# Substitutions in a nanobody against a DNA ligase BRCT domain

The target is the BRCT domain of DNA ligase from *Syntrophus aciditrophicus*: PRSAPLTGKTFVFTGALSRMTRDEAKQIVESLGGQAAGTVTKKTDYVVAGEAAGSKLQKAQKAGIAILSEEEFLRLAGKI

The starting binder is a 124-residue nanobody (VHH): QVQLVESGGGLVQAGGSLRLSCAASGFPRDNYFMAWFRRAPGKEREFVAAIVGDLGITFYTDSVKGRFTISRDHAKNTVSLQMNSLRPEDTAVYYCAASREVGSLTSAGSWAYWGQGTRVTVSA

Backbone model:
């Protein structure tokens, strides 16, 4: 229960991640019960934006999807 | 348009409690970030507490941990701040903030929308 705070949530990572690889980001999301996907859709719950984020970030903004910086994602995941 | 309306402020003696409430409207989705900031006279707004989207994950500034609790009612689209064991140093105007994007939870500049504030005065 407490170990799976992202249960049922889909995350998309975009832009250049400076603190982790894309595989590490996926592993973090999955370890907390969530799913990582490569494409922003209406079903996407969160977008995590690194540097120089492009069309995925714009799509998330247009769709009103919640957006976090890489640093704040790591904070909510308990990694910092 | 997005509107945030705070309520629940007032005068209370040290050691007392208050519950602040913030009603939000106008967001296209209900999965957004909410926070409380406060501003004492002559000071900048400082972060108090945040709740992350619909995850129930919360963060607090160190000086309020164990005394303040942020909570969110998605059905009513409100966020609340239960403030217990109040101290004179908690005296401030308290602001509700919301955003769909957050670069830094503790930076006021990261938050897109703000209420008008509700005053809390804690007397010795």
């Amino acid at each position: 229960p407490r170990s799976a705070p992202l249960t049922g949530k889909t995350f998309v990572f975009t832009g250049a991640l400076s603190r982790m690889t894309r595989d590490e980001a996926k592993q973090i999301v999955e370890s907390l019960g969530g799913q990582a996907a490569g494409t922003v859709t209406k079903k996407t719950d969160y977008v995590v934006a690194g540097e120089a984020a492009g069309s995925k970030l714009q799509k998330a903004q247009k769709a009103g999807i919640a957006i976090l910086s890489e640093e704040e994602f790591l904070r909510l995941a308990g990694k910092i | 348009q997005v509107q945030l309306v705070e309520s629940g402020g007032g005068l209370v003696q040290a050691g007392g409690s208050l519950r602040l409430s913030c009603a939000a409207s106008g967001f296209p989705r209900d999965n957004y970030f909410m926070a409380w900031f406060r501003r004492a006279p002559g000071k900048e707004r400082e972060f108090v507490a945040a709740i992350v989207g619909d995850l129930g994950i919360t963060f607090y500034t160190d000086s309020v941990k164990g005394r303040f609790t942020i909570s969110r009612d998605h059905a009513k689209n409100t966020v609340s701040l239960q403030m217990n064991s109040l101290r004179p140093e908690d005296t401030a105007v308290y602001y509700c903030a919301a955003s769909r994007e957050v670069g830094s939870l503790t930076s006021a500049g990261s938050w897109a929308y703000w209420g008008q504030g509700t005053r809390v005065t804690v007397s010795a």

The site centers on target strand residues Y46 and I67 to S69, bordered by loops and helices. The nanobody's CDR3 pairs with the backbone of target I67 and S69, while CDR1 lies against target Y46 and the G64 to A66 loop. CDR2 reaches target P5, L6, K9, Y46, R75 and L76. Positions are numbered sequentially along each chain, without an antibody scheme.

All structures and binding outcomes here are computational estimates, and none has been measured. Each step makes a substitution in the parent sequence, meaning the best design so far, and is compared with that parent.

## Step 1: L to K at position 105

In CDR3, L105 rests against target E72 and hydrogen-bonds to it through the backbone. Lysine here is predicted to be very damaging, and the variant has no reliable bound pose. A positive charge beside glutamate looks attractive, but nonpolar packing may matter more at this spot.

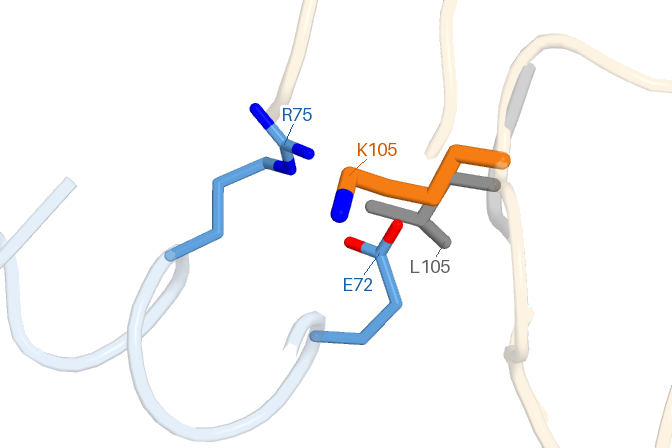
L to K at position 105, overlaid on the parent's pose, with the old side chain gray, the new one orange, and target E72 and R75 blue. Only one of the repeated predictions is pictured each time, with dashes for its possible hydrogen bonds; the text goes by what most predictions agree on, which may be fewer bonds.

## Step 2: E to Y at position 101

E101, also in CDR3, hydrogen-bonds to target Q61 and lies against target I67. With tyrosine, predicted affinity falls sharply. The nanobody cannot be placed with confidence, perhaps because a rigid aromatic ring fits poorly where a slimmer, flexible side chain lay.

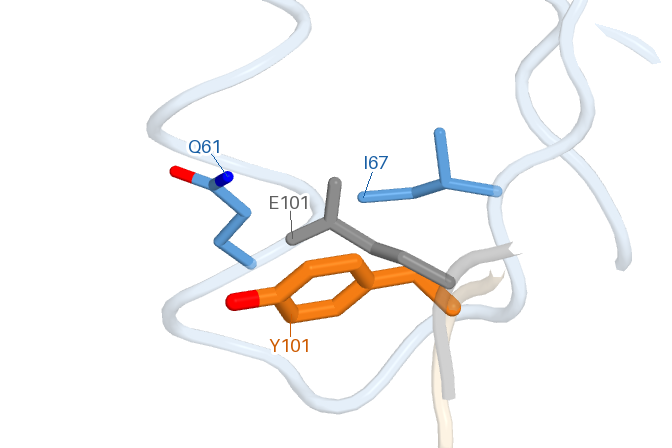
E to Y at position 101, with target Q61 and I67.

## Step 3: E to S at position 101

Serine offers a small polar replacement for the same glutamate, which touches target Q61 and I67. The calculation strongly disfavors it and yields no convincing complex. Serine is probably too short to reach Q61, a loss this parent may be unable to absorb.

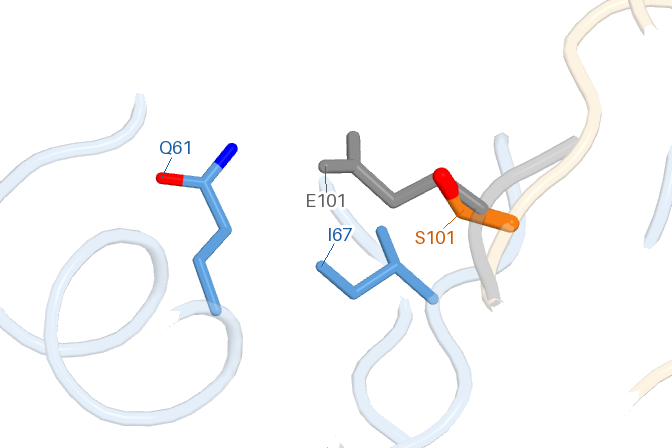
E to S at position 101, beside target Q61 and I67.

## Step 4: R to K at position 29

R29 in CDR1 hydrogen-bonds to the backbone of target T44 and leans on target G64 and I65. Substituting lysine is predicted to be highly damaging, leaving the binding pose uncertain. Since the charge is conserved, the likely loss is the reach and hydrogen-bonding geometry of arginine's flat guanidinium group.

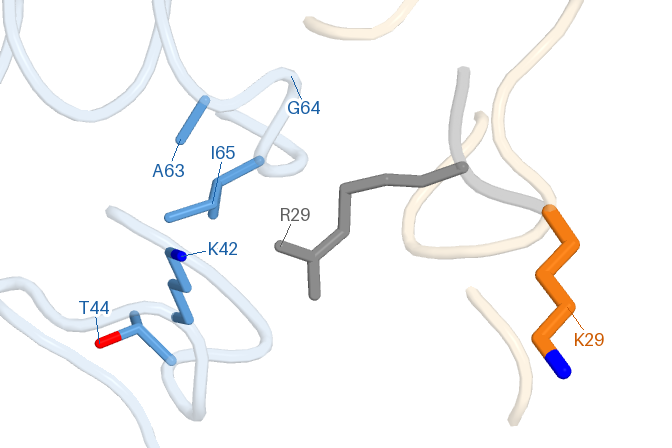
R to K at position 29, overlaid on the parent's pose near target T44, G64 and I65.

## Step 5: G to S at position 103

G103 in CDR3 makes a backbone hydrogen bond to target S69. Serine is predicted to be advantageous and enters the parent sequence. The same bond remains and no contact is added, so the contacts do not explain the gain. One possibility is that serine, being less flexible than glycine, steadies the loop.

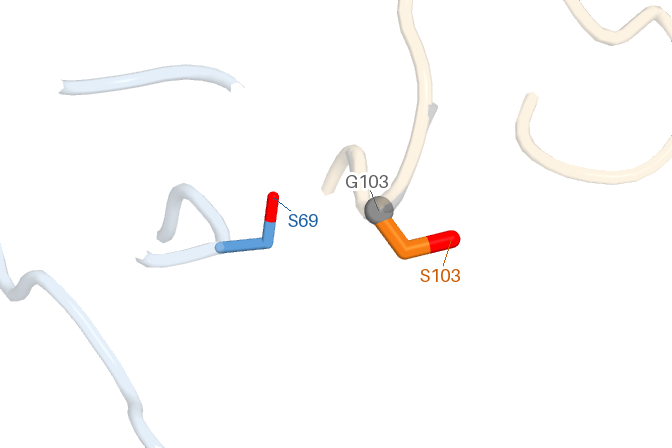
G to S at position 103, with target S69.

## Step 6: L to V at position 55

L55 in CDR2 nestles among target L6, K9 and Y46. Predicted affinity falls steeply with valine, and no dependable pose emerges. Valine is also hydrophobic, but it is shorter and branches closer to the backbone, so it probably cannot fill the same space.

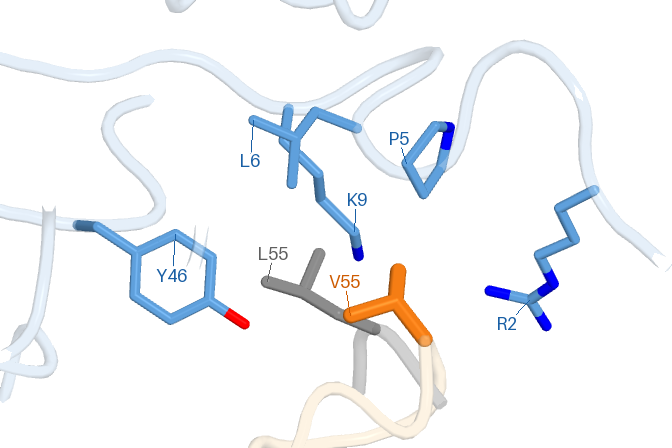
L to V at position 55, with target P5, L6, K9 and Y46.

## Step 7: R to K at position 100

R100 in CDR3 contacts target G64 and pairs backbone to backbone with target I67. Lysine is heavily disfavored by the calculation. With no trustworthy model of the complex, the contacts cannot tell us why such a conservative substitution costs so much.

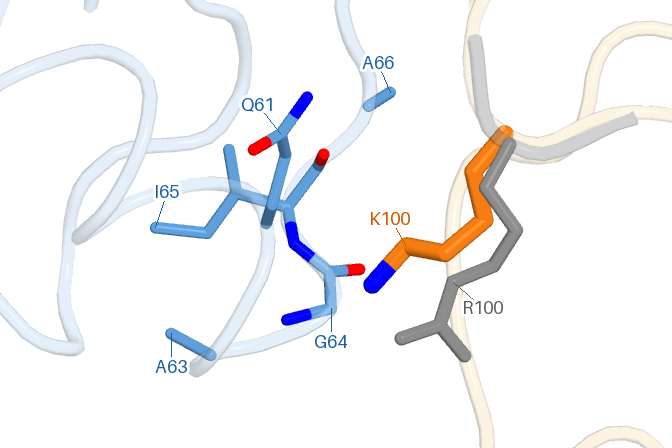
R to K at position 100, overlaid on the parent's pose near target Q61, G64 and A66.

## Step 8: F to M at position 33

F33 in CDR1 sits at the heart of the site, against target Y46, A66, I67 and L68. Methionine is predicted to be severely damaging, and the bound arrangement becomes unclear. A thin, flexible chain probably cannot replace the broad packing surface of the ring.

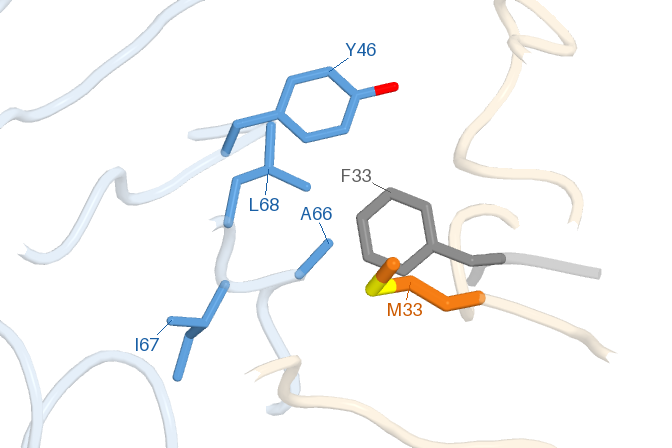
F to M at position 33, among target Y46, A66, I67 and L68.

## Step 9: L to M at position 105

Methionine now replaces the binder leucine that meets target E72 through packing and a backbone hydrogen bond. Predicted affinity rises, and M105 joins S103 in the parent sequence.

M105 still lies against E72, but the backbone bond is gone, as is the hydrogen bond from binder N31 to target Y46. Fewer hydrogen bonds therefore need not mean a poorer prediction. Together with the lysine result, this suggests a preference for an uncharged side chain, with methionine perhaps adapting to the surface better than leucine.

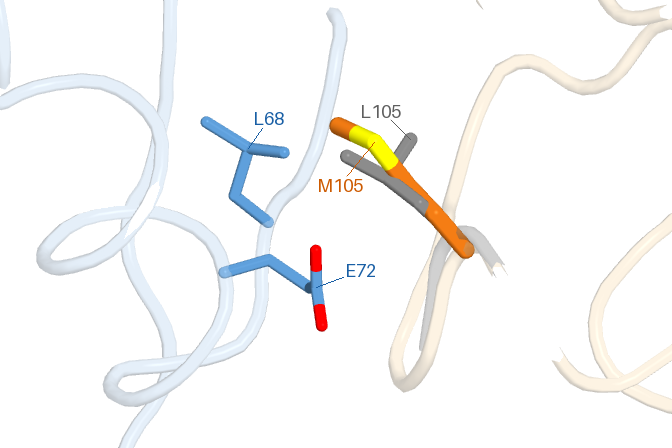
L to M at position 105, with target L68 and E72.

## Step 10: T to E at position 106

T106 in CDR3 has no consistent contact with the target. Glutamate is predicted to be tolerated, with no clear gain, so the parent keeps threonine. E106 does form a salt bridge with target R75, and the bond from binder N31 to target Y46 returns. The cost of drawing charged groups out of water may cancel the benefit of pairing them.

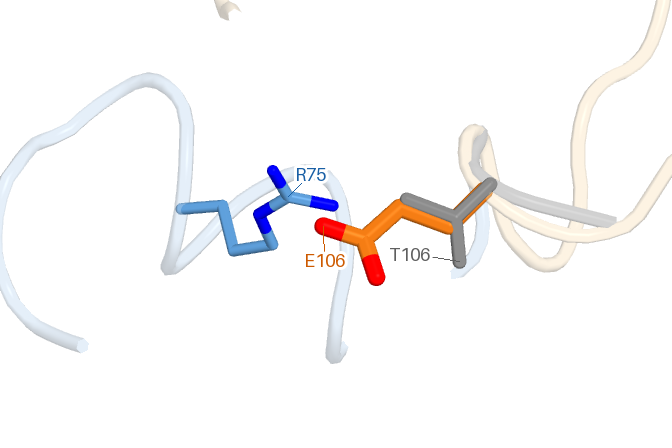
T to E at position 106, with target R75.

## Step 11: F to W at position 33

Tryptophan puts a larger aromatic group where binder F33 meets target Y46 and A66 to L68. The calculation strongly disfavors it and cannot settle on a pose. Since methionine also fares badly, this patch seems to need phenylalanine's particular size and shape, beyond hydrophobicity alone.

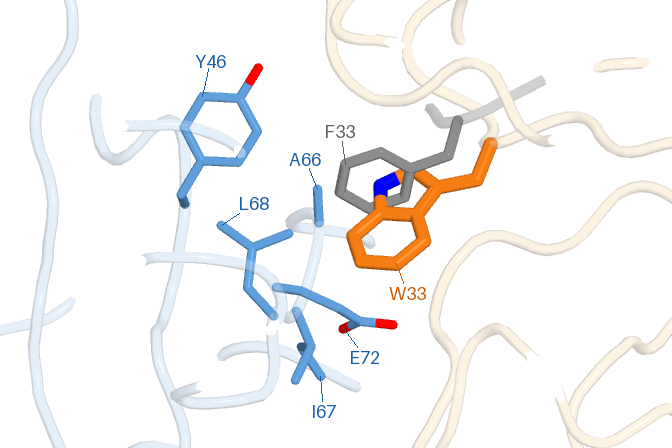
F to W at position 33, with target Y46, A66, I67, L68 and E72.

## Step 12: N to D at position 31

In the current parent, N31 of CDR1 hydrogen-bonds to the backbone of target D45. Aspartate brings a large fall in predicted affinity, with no credible bound structure. It has nearly the same shape as asparagine but lacks the amide donor and would put a negative charge near D45. Either difference could be responsible.

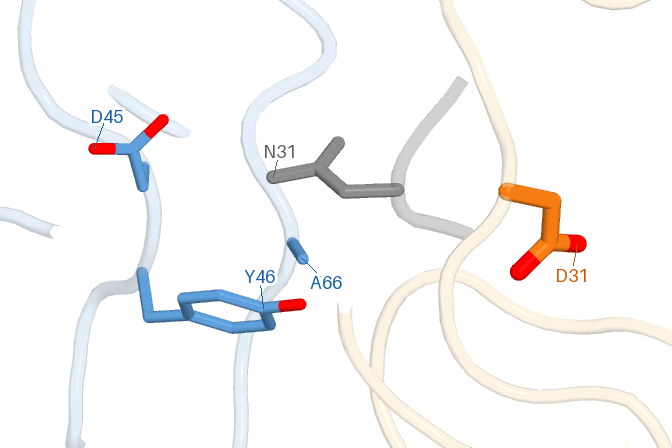
N to D at position 31, overlaid on the parent's pose with target D45, Y46 and A66.

## Step 13: R to V at position 100

Valine is a short, uncharged replacement for binder R100, which touches target G64 and pairs with the backbone of target I67. It is favored by the calculation and is carried forward with S103 and M105.

V100 keeps both interactions, and binder N31 regains its hydrogen bond to target Y46. Positive charge is evidently dispensable here. Valine's branching suits an extended backbone, so it may support the strand pairing better than arginine or lysine, although that leaves the gap between those two unexplained.

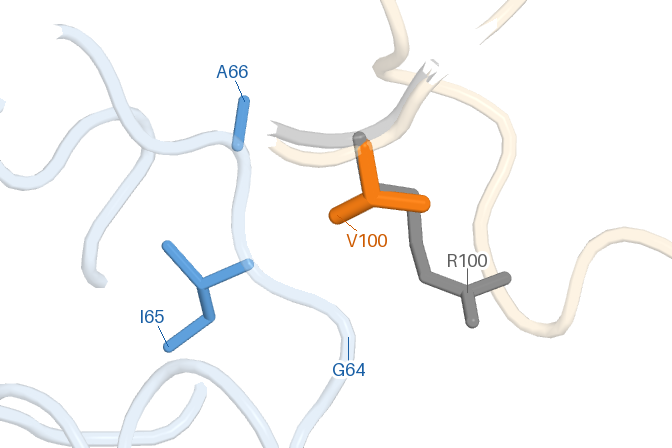
R to V at position 100, with target G64, I65 and A66.

## Step 14: E to G at position 101

Glycine removes the binder side chain that bonds to target Q61 and rests on target I67. This is predicted to be very damaging. G101 only grazes I67, and the Q61 bond disappears. Lost packing and a looser backbone in the middle of the paired segment may both contribute.

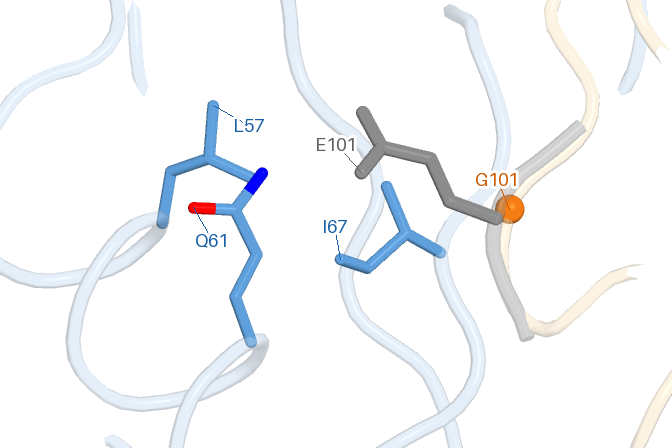
E to G at position 101, with target L57, Q61 and I67.

## Step 15: S to M at position 104

S104 in CDR3 makes only glancing contact with target E72. Methionine leaves predicted affinity about level and is not kept. Even this longer side chain merely brushes target E71 and E72, suggesting that the position lies at the rim of the interface.

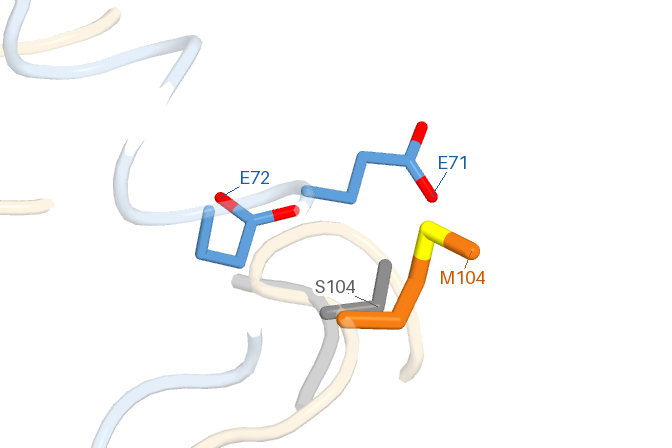
S to M at position 104, with target E71 and E72.

## Step 16: E to S at position 101

Serine again replaces the glutamate that contacts target Q61 and I67, now in a parent carrying V100, S103 and M105. This time it is predicted to be tolerated, though it offers no advantage and E101 stays.

S101 loses the Q61 bond but, unlike glycine, stays packed against I67. The contrast with step 3 suggests that the improved CDR3 can do without that bond. No single retained substitution can be credited for this tolerance.

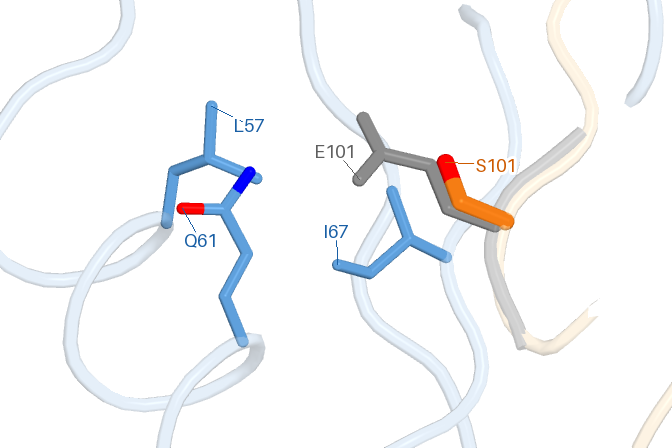
E to S at position 101, with target L57, Q61 and I67.

## Step 17: L to V at position 55

Valine is also tried in this parent, where binder L55 still sits against target L6, K9 and Y46. As in step 6, predicted affinity falls a long way and the pose is unresolved. The CDR3 substitutions apparently cannot make up for a shorter side chain at this separate patch.

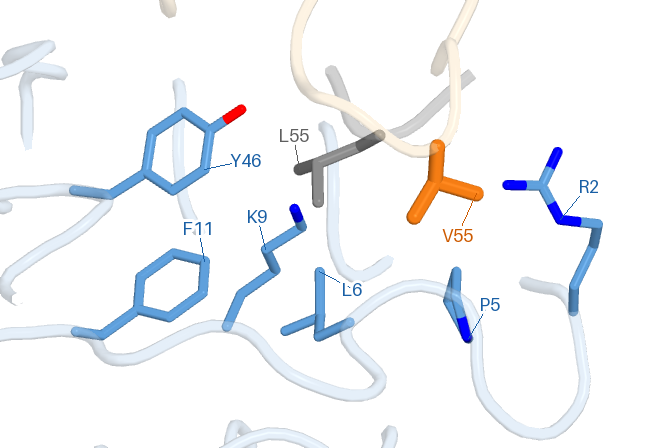
L to V at position 55, overlaid on the parent's pose with target L6, K9, F11 and Y46.

## The best design and what the target wants

The best design of the series is: QVQLVESGGGLVQAGGSLRLSCAASGFPRDNYFMAWFRRAPGKEREFVAAIVGDLGITFYTDSVKGRFTISRDHAKNTVSLQMNSLRPEDTAVYYCAASVEVSSMTSAGSWAYWGQGTRVTVSA

It combines R to V at position 100, G to S at position 103 and L to M at position 105, all in CDR3. The calculation favors it over the start by a wide margin and models its interface with confidence.

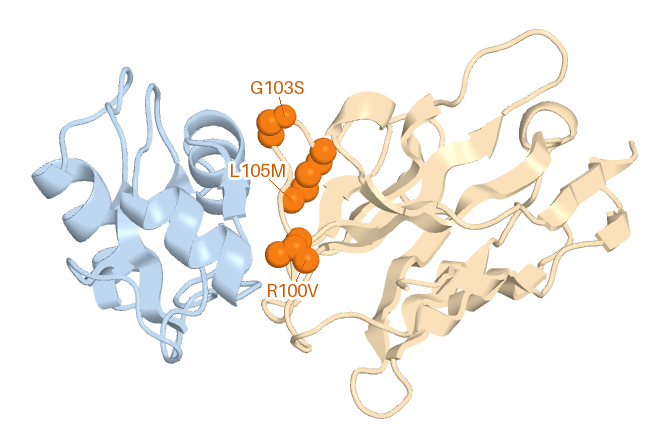
The whole final complex, with the target pale blue, the binder pale orange, and side chains that differ from the start as orange spheres.

The predictions favor closely fitted hydrophobic residues around target Y46: phenylalanine at binder position 33, over methionine or tryptophan, and leucine at 55, over valine. In CDR1 they also prefer arginine to lysine at 29 and a neutral amide to an acid at 31. In CDR2, D54 forms a salt bridge with target K9, while I57 and F59 cover target L76, but these binder positions are never varied, so their preferences are unknown.

Along target I67 to S69, the predictions favor a CDR3 that keeps its backbone hydrogen bonds through V100, V102 and S103. Binder position 101 appears to need a side chain that packs against target I67. Glutamate is the safest choice, serine depends on the parent, and glycine and tyrosine are disfavored where tried. Methionine is the preferred residue tested at 105, whereas extra bulk at 104 or a salt bridge from 106 brings no clear predicted benefit. Lysine is best avoided at both 100 and 105, however conservative or complementary its charge looks.